Point mutations in a minibinder against a Romboutsia collagen-like protein

The starting design was a 65-residue minibinder, an N-terminal loop followed by two helices, set against strands and loops of a collagen-like triple helix repeat-containing protein from Romboutsia. All structures and outcomes described here were computed, not measured in the lab.

Target: ATGPQGPAGAQGATGPQGPAGPNVVADNADIYRVTNTAVISQGNTIPFDASLINSPSGAISFTNGNSTINLGANMTFFVRFTATSETGIPYAIGLRLNGLGINGSIASAQVADTSISNGAIVKTGATGGQLDLFVSFANQTISLLKFETSLQIIRLA

Starting design: SGPYAGYSEEKLRRSLTGSELLIQWLQEELRRMADEPPEARESYEQSLAAAQRAAQRLRELLAAI

The two are predicted to dock like this:
């Protein structure tokens, strides 16, 4: 609806508001850890052992235990992640699409047991995309904590 | 005091080595991103500054032992 309406009885030059838009529940996913990870090294992806996916169009698909989330073609997604490691500090993680780092998505932890987060607006091309969370730097192995390691995806377009 | 309270000397030294290596990695990534817009580089620059502060703090803690 427009901003505050004027008083009743005045001229109504504005036509009726158009119909409500389509269903606003966009394809979405919550992808997370319910157990601590095994040790993970630099250059590995982060696996997720649980998920809640509401994506009837198939725009987001994921199989628990994998690291790769499949995204539909020619779409735009909002992606955020959080992670906490008790070991292997410092480290850095970031998002990749089709194995290529997504600029601006890196986050690093300098101290153990610190929650880090970042994200990106992810746009897929004609062949879609394989999204993962990647250990971009670690001098030692890391182990990510259950319930504090997750990734959320919402389709924007 | 601070976030490294209770760390053994060994853990402080490993943390410092890690921070120094992370600094080197971030500097190299920023060189590779020289032509990227400032917005794309900002998270790397913020991480670099944080890693540099961590390394300095760890050096100070180790010097006090």
């Amino acid at each position: 609806a427009t901003g505050p309406q004027g008083p009743a009885g005045a001229q109504g030059a504005t036509g009726p508001q158009g119909p409500a838009g389509p269903n606003v529940v966009a394809d979405n996913a919550d992808i997370y850890r319910v157990t601590n990870t095994a040790v993970i090294s630099q250059g590995n992806t982060i696996p997720f052992d649980a998920s809640l996916i509401n994506s009837p169009s198939g725009a987001i698909s994921f199989t628990n235990g994998n690291s790769t989330i499949n995204l539909g073609a020619n779409m735009t997604f909002f992606v955020r992640f959080t992670a906490t490691s008790e070991t292997g500090i410092p480290y850095a993680i970031g998002l990749r699409l089709n194995g290529l780092g997504i600029n601006g998505s890196i986050a690093s932890a300098q101290v153990a047991d610190t929650s880090i987060s970042n994200g990106a607006i992810v746009k897929t091309g004609a062949t879609g995309g394989q999204l993962d969370l990647f250990v971009s730097f670690a001098n030692q192995t890391i182990s990510l904590l259950k319930f504090e390691t997750s990734l959320q995806i919402i389709r924007l377009a | 005091s601070g976030p490294y309270a209770g760390y053994s000397e060994e853990k402080l030294r490993r943390s410092l080595t890690g921070s120094e290596l992370l600094i080197q990695w971030l500097q190299e990534e920023l060189r590779r991103m020289a032509d990227e817009p400032p917005e794309a580089r900002e998270s790397y620059e913020q991480s670099l500054a944080a890693a540099q502060r961590a390394a300095q703090r760890l050096r100070e803690l180790l010097a006090a032992i």

The binder's Pro3 and Tyr4 rested on target Val111. Along helix 1, Leu21 met target Phe137, Leu22 met target Pro90 and Phe137, Trp25 covered target Ile106, Ser136 and Phe137, and Met33 reached target Asn103. In helix 2, Ala40 touched target Asn103 and made a backbone hydrogen bond with target Gly104, while Ser43 and Tyr44 lay against target Ile106. Further along that helix, Ser47 hydrogen-bonded to target Ser108, and Ala50 and Ala54 sat against target Gln110. Each mutant was made from and compared with the working design, meaning the best one up to that point.

1. M33L left the binder with a tighter predicted hold than the starting design, and it was kept. Leucine lay against target Asn103 just as methionine had at this helix 1 position. Elsewhere, binder Arg14 gained a hydrogen bond to target Gln140 and binder Ser43 gained one to the backbone of target Gly104, while binder Ala40 came off target Asn103. The less flexible leucine may have helped by adjusting how the helices were seated.

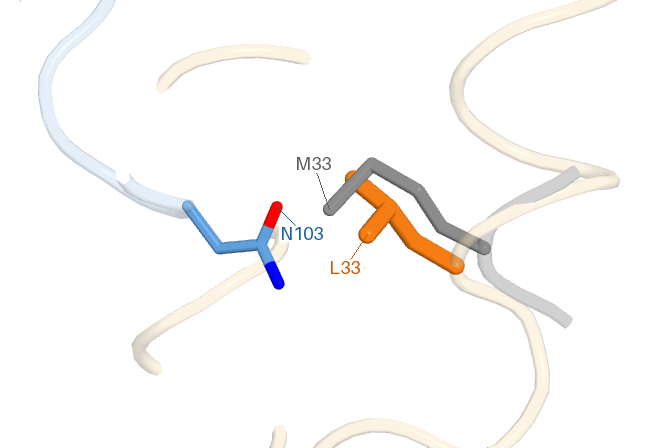
M33L beside target Asn103, with the old side chain in gray, the new one in orange and the target in blue. Each close-up shows one of several predicted models, with close polar atoms joined by dashes; a bond that most other predictions lack is treated as absent in the text.

2. For K11L, the affinity prediction was an improvement, and this mutation was carried forward too. Lys11 in helix 1 had no lasting contact, whereas leucine grazed target Ile89. New hydrogen bonds ran from binder Tyr7 and Ser15 to the backbones of target Ala112 and Gly88, respectively, and binder Leu21 reached target Asn139. Binder Leu22 lost target Pro90, and binder Ala50 lost target Gln110. A nonpolar side chain probably suited the neighboring isoleucine better than a charged one and let this end of the binder settle.

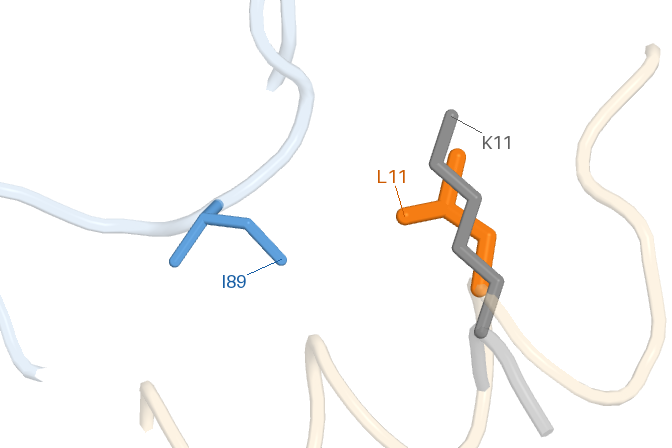
K11L shown with target Ile89.

3. With L22F, the binder was predicted to bind far less tightly, so leucine stayed. Leu22 in helix 1 had rested on target Phe137, and phenylalanine added target Pro90, Ala92 and Ser108. However, the newly won hydrogen bonds from binder Tyr7 and Ser15 disappeared, as did the contact of binder Leu21 with target Asn139. The rigid ring seems to have made room for itself at the expense of the surrounding interface.

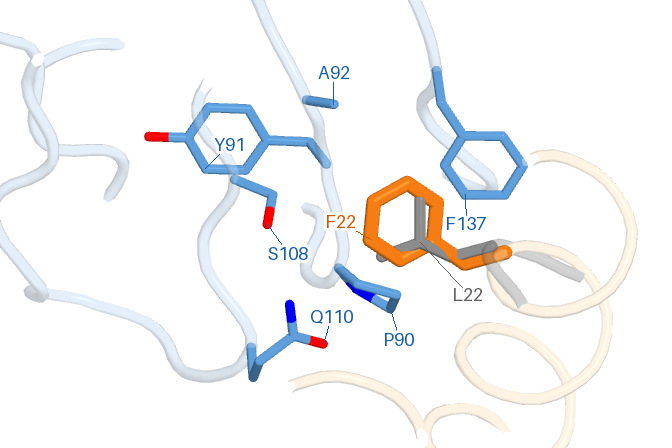
L22F among target Pro90, Tyr91, Ala92, Ser108, Gln110 and Phe137.

4. The L22M change helped predicted binding and joined the working design. Methionine kept leucine's contact with target Phe137 and extended to target Pro90, Tyr91 and Ser108. Binder Ser19 also gained a hydrogen bond to target Gln110, and binder Trp25 reached target Ala92. An unbranched, flexible side chain could apparently fill this space without the disruption that phenylalanine caused.

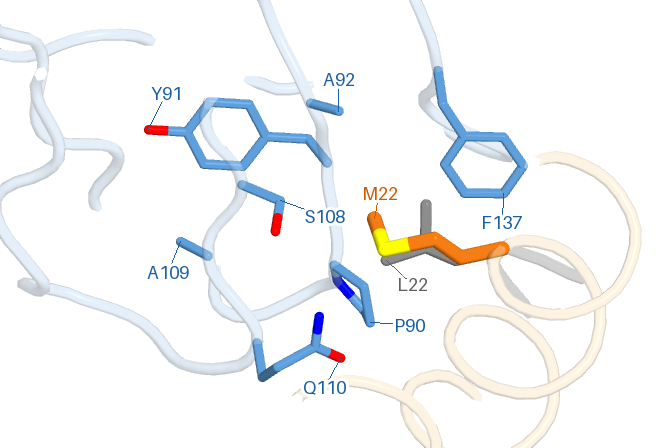
L22M with nearby target residues, including Pro90, Tyr91, Ser108 and Phe137.

5. If tested, Y44Q would be expected to fall behind the working design, and it was dropped. Glutamine still met target Ile106 from helix 2, as tyrosine had. Binder Ser43 gained a hydrogen bond to that residue's backbone, and binder Ala50 returned to target Gln110. Yet binder Tyr7 and Ser15 lost their bonds to target Gly88, and binder Ser19 lost its bond to target Gln110. A smaller polar side chain on the isoleucine may have changed the seating enough to be felt far away.

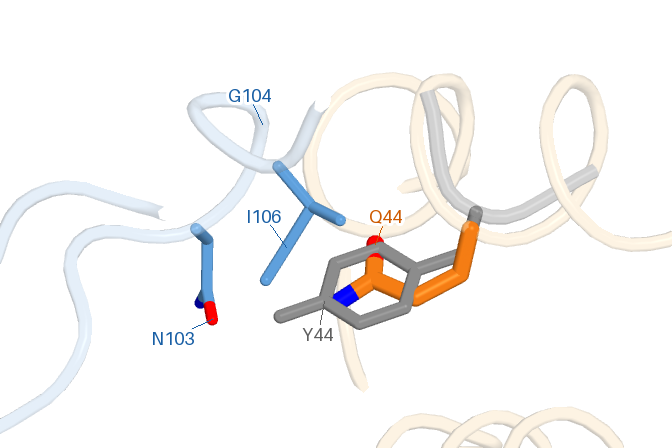
Y44Q alongside target Asn103, Gly104 and Ile106.

6. Q27R left the modelled hold about where it was and was not adopted. Neither glutamine nor arginine made a persistent target contact from this helix 1 position, which is probably why the added charge mattered little.

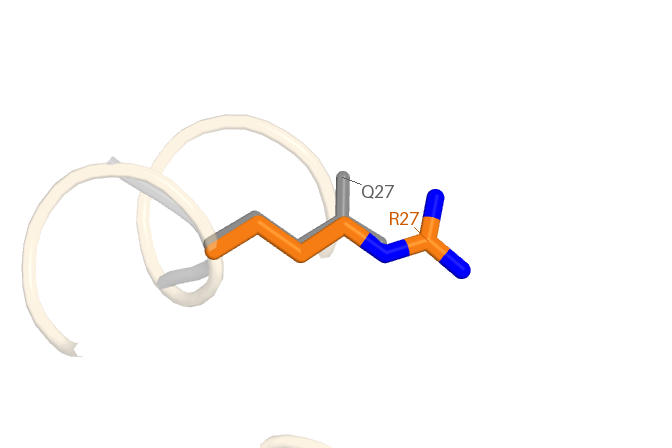
Q27R, with no target residue near enough to be drawn.

7. Computed affinity declined with L26W, which was set aside. Leu26 in helix 1 had only brushed target Ile106, while tryptophan pressed against both it and target Ser108. Binder Trp25 and Leu33 gained packing, and binder Tyr44 formed a hydrogen bond to the backbone of target Gly104. In exchange, binder Ala40 and Ser43 lost their bonds to that glycine, and binder Tyr7 lost its bond to target Ala112. The extra bulk apparently cost more than it added.

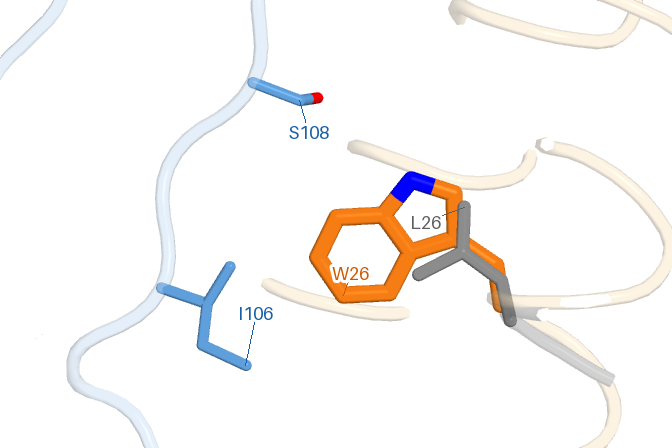
L26W next to target Ile106 and Ser108.

8. With M22G, predicted binding was far weaker, and methionine was retained. The mutant could not be placed reliably on the target, so its contacts could not be read. Glycine removed the side chain that had bridged target Pro90, Tyr91, Ser108 and Phe137, and it may also have destabilized helix 1.

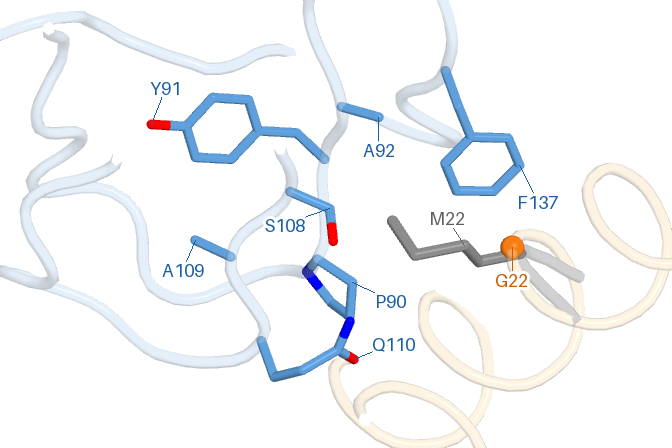
M22G laid onto the earlier design's pose, with target residues including Pro90, Tyr91, Ser108 and Phe137.

9. The Y44R change badly hurt predicted binding and was discarded. The binder shifted, and in place of tyrosine's contact with target Ile106, arginine formed a salt bridge with target Asp30 and leaned on target Tyr32. The bonds from binder Tyr7 and Ser15 to the target backbone were lost. A charge was probably a poor match for the isoleucine, and the salt bridge did not appear to make up for the move.

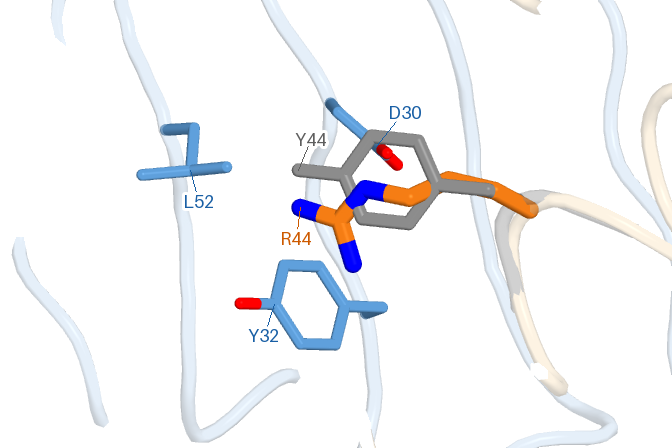
Y44R with the old binder laid onto the new pose, near target Asp30, Tyr32 and Leu52.

10. In a test, Y44F would be expected to trail the working design, so tyrosine remained. Phenylalanine preserved the contact with target Ile106, but binder Tyr7 and Ser15 lost their bonds to target Gly88, and binder Ser19 its bond to target Gln110. A ring alone was apparently not enough. The contacts did not explain why the hydroxyl mattered, since it had no steady hydrogen bond to the target in the working design.

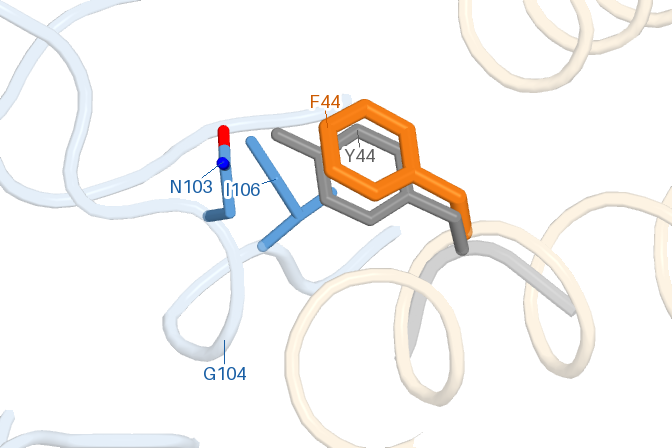
Y44F with target Asn103, Gly104 and Ile106.

11. E39H left the predicted grip essentially unchanged and was not kept. Glutamate and histidine alike only skimmed target Gly104 from helix 2, suggesting that this position lay at the rim of the interface.

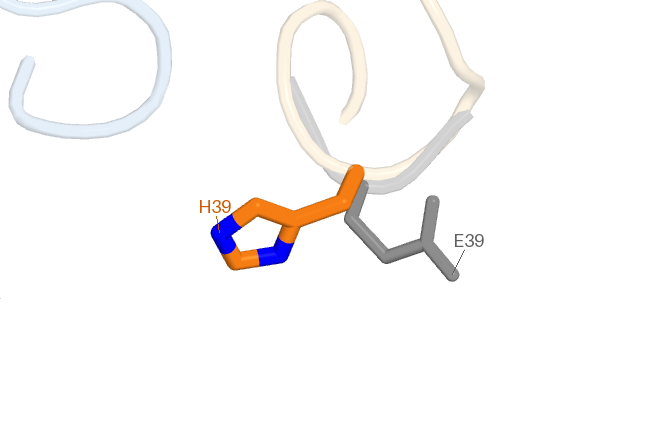
E39H, with no target residue within drawing distance.

12. For E39K, computed affinity showed no real departure from the working design, and glutamate stayed. Lysine made the same glancing contact with target Gly104. Since even reversing the charge had little effect, electrostatics probably counted for little here.

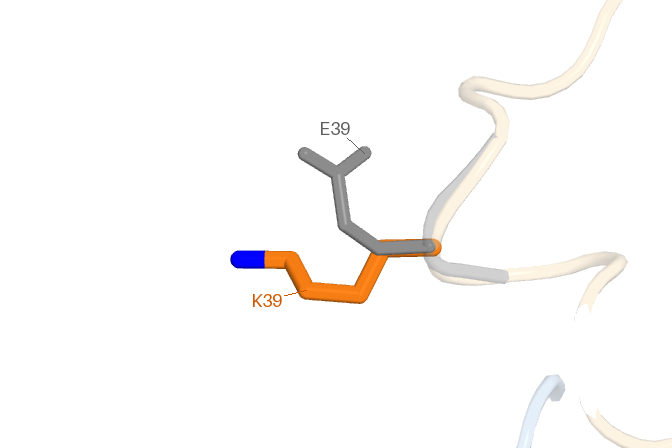
E39K, where no target residue is close enough to appear.

13. With L33S, the modelled binder held the target less tightly, and leucine was retained. By this stage binder Leu33 touched target Asn103 only lightly, and serine had no consistent contact at all. So small a loss hardly explains the result. Serine's weaker helix preference or poorer packing within the binder may have contributed.

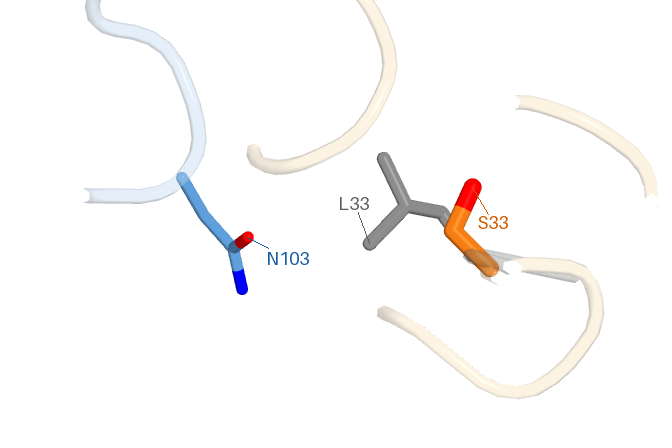
L33S near target Asn103.

14. The S19G change sharply reduced predicted binding and was rejected. Ser19 in helix 1 had hydrogen-bonded to target Gln110, whereas glycine merely grazed target Pro90. Binder Tyr7 and Ser15 also lost their bonds to target Gly88, and binder Leu21 left target Asn139. The missing hydroxyl and a more flexible helix could both have played a part, and this mutant could not separate them.

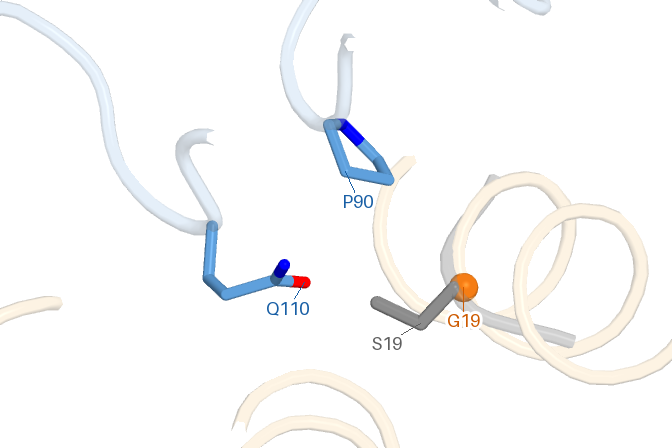
S19G shown with target Pro90 and Gln110.

15. If tested, Y4D would be expected to finish far behind the working design, and it was not carried forward. Tyr4 in the binder's loop had lain on target Val111, but aspartate found no stable partner. Binder Pro3 also came off the valine, and binder Tyr7 lost its bonds to target Gly88 and Ala112, although binder Ala50 regained target Gln110. The aromatic ring probably anchored the whole loop on a nonpolar spot that a short, charged side chain could not use.

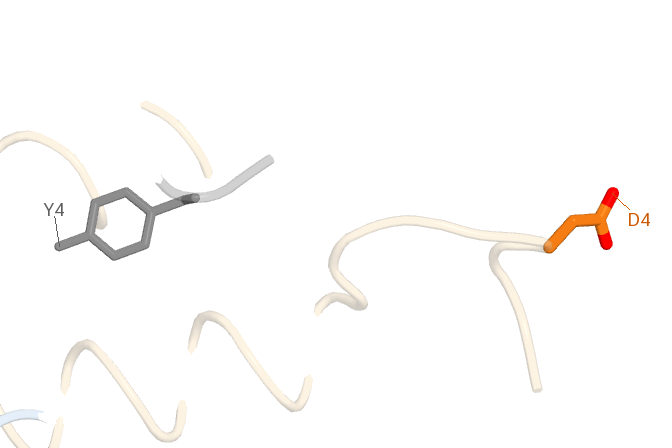
Y4D with the old binder laid onto the new pose and no target residue close enough to draw.

16. A51G loosened the predicted hold, so alanine was kept. Both residues made only faint contact with target Gln110, leaving the result unexplained by the interface. Glycine's tendency to destabilize a helix, here helix 2, is a plausible cause.

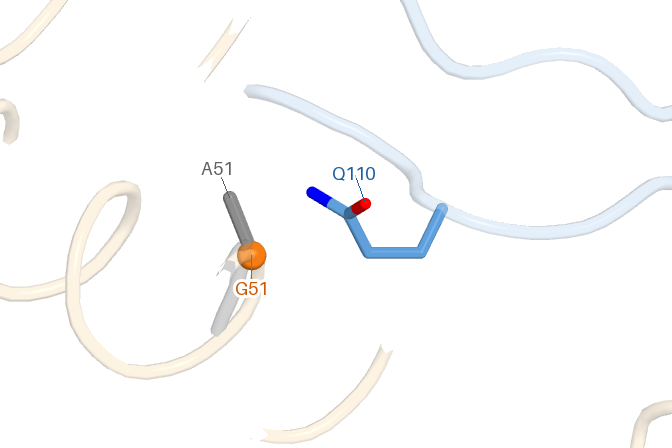
A51G beside target Gln110.

The best design overall was K11L/L22M/M33L, reached at mutant 4. It was predicted to bind far better than the starting design, and its interface was modelled with confidence.

Final design: SGPYAGYSEELLRRSLTGSELMIQWLQEELRRLADEPPEARESYEQSLAAAQRAAQRLRELLAAI

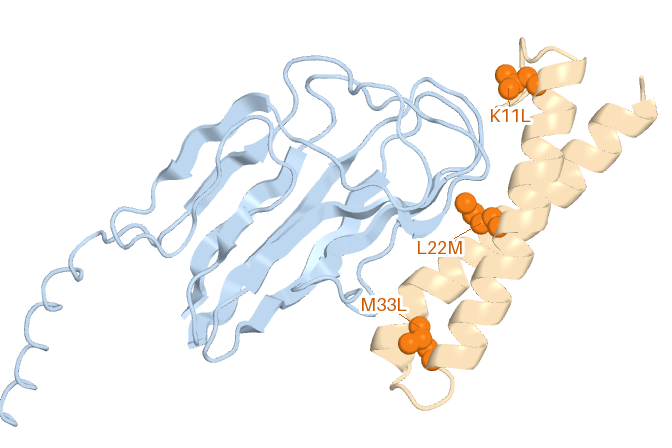
The final complex, with the target in pale blue, the binder in pale orange and the K11L/L22M/M33L side chains as orange spheres.

For this target, the predictions favored a nonpolar core of binder Leu21, Met22 and Trp25 around target Phe137, with flexible methionine the best residue tried at position 22. They favored tyrosine at binder position 4 against target Val111, and at position 44 against target Ile106, where even phenylalanine fell short. Leucine was preferred at binder positions 11 and 33 despite little direct contact, while positions 27 and 39 tolerated the charge changes tried.

Around that packing, the favored design kept hydrogen bonds from binder Tyr7, Ser15, Ala40 and Ser43 to the backbone of the target's loops, and from binder Arg14, Ser19 and Ser47 to target Gln140, Gln110 and Ser108, respectively. The predictions argued against charge at binder positions 4 and 44, serine at 33, and glycine at 19, 22 and 51. They also argued against large rings at 22 and 26, where added local packing came with the loss of hydrogen bonds elsewhere.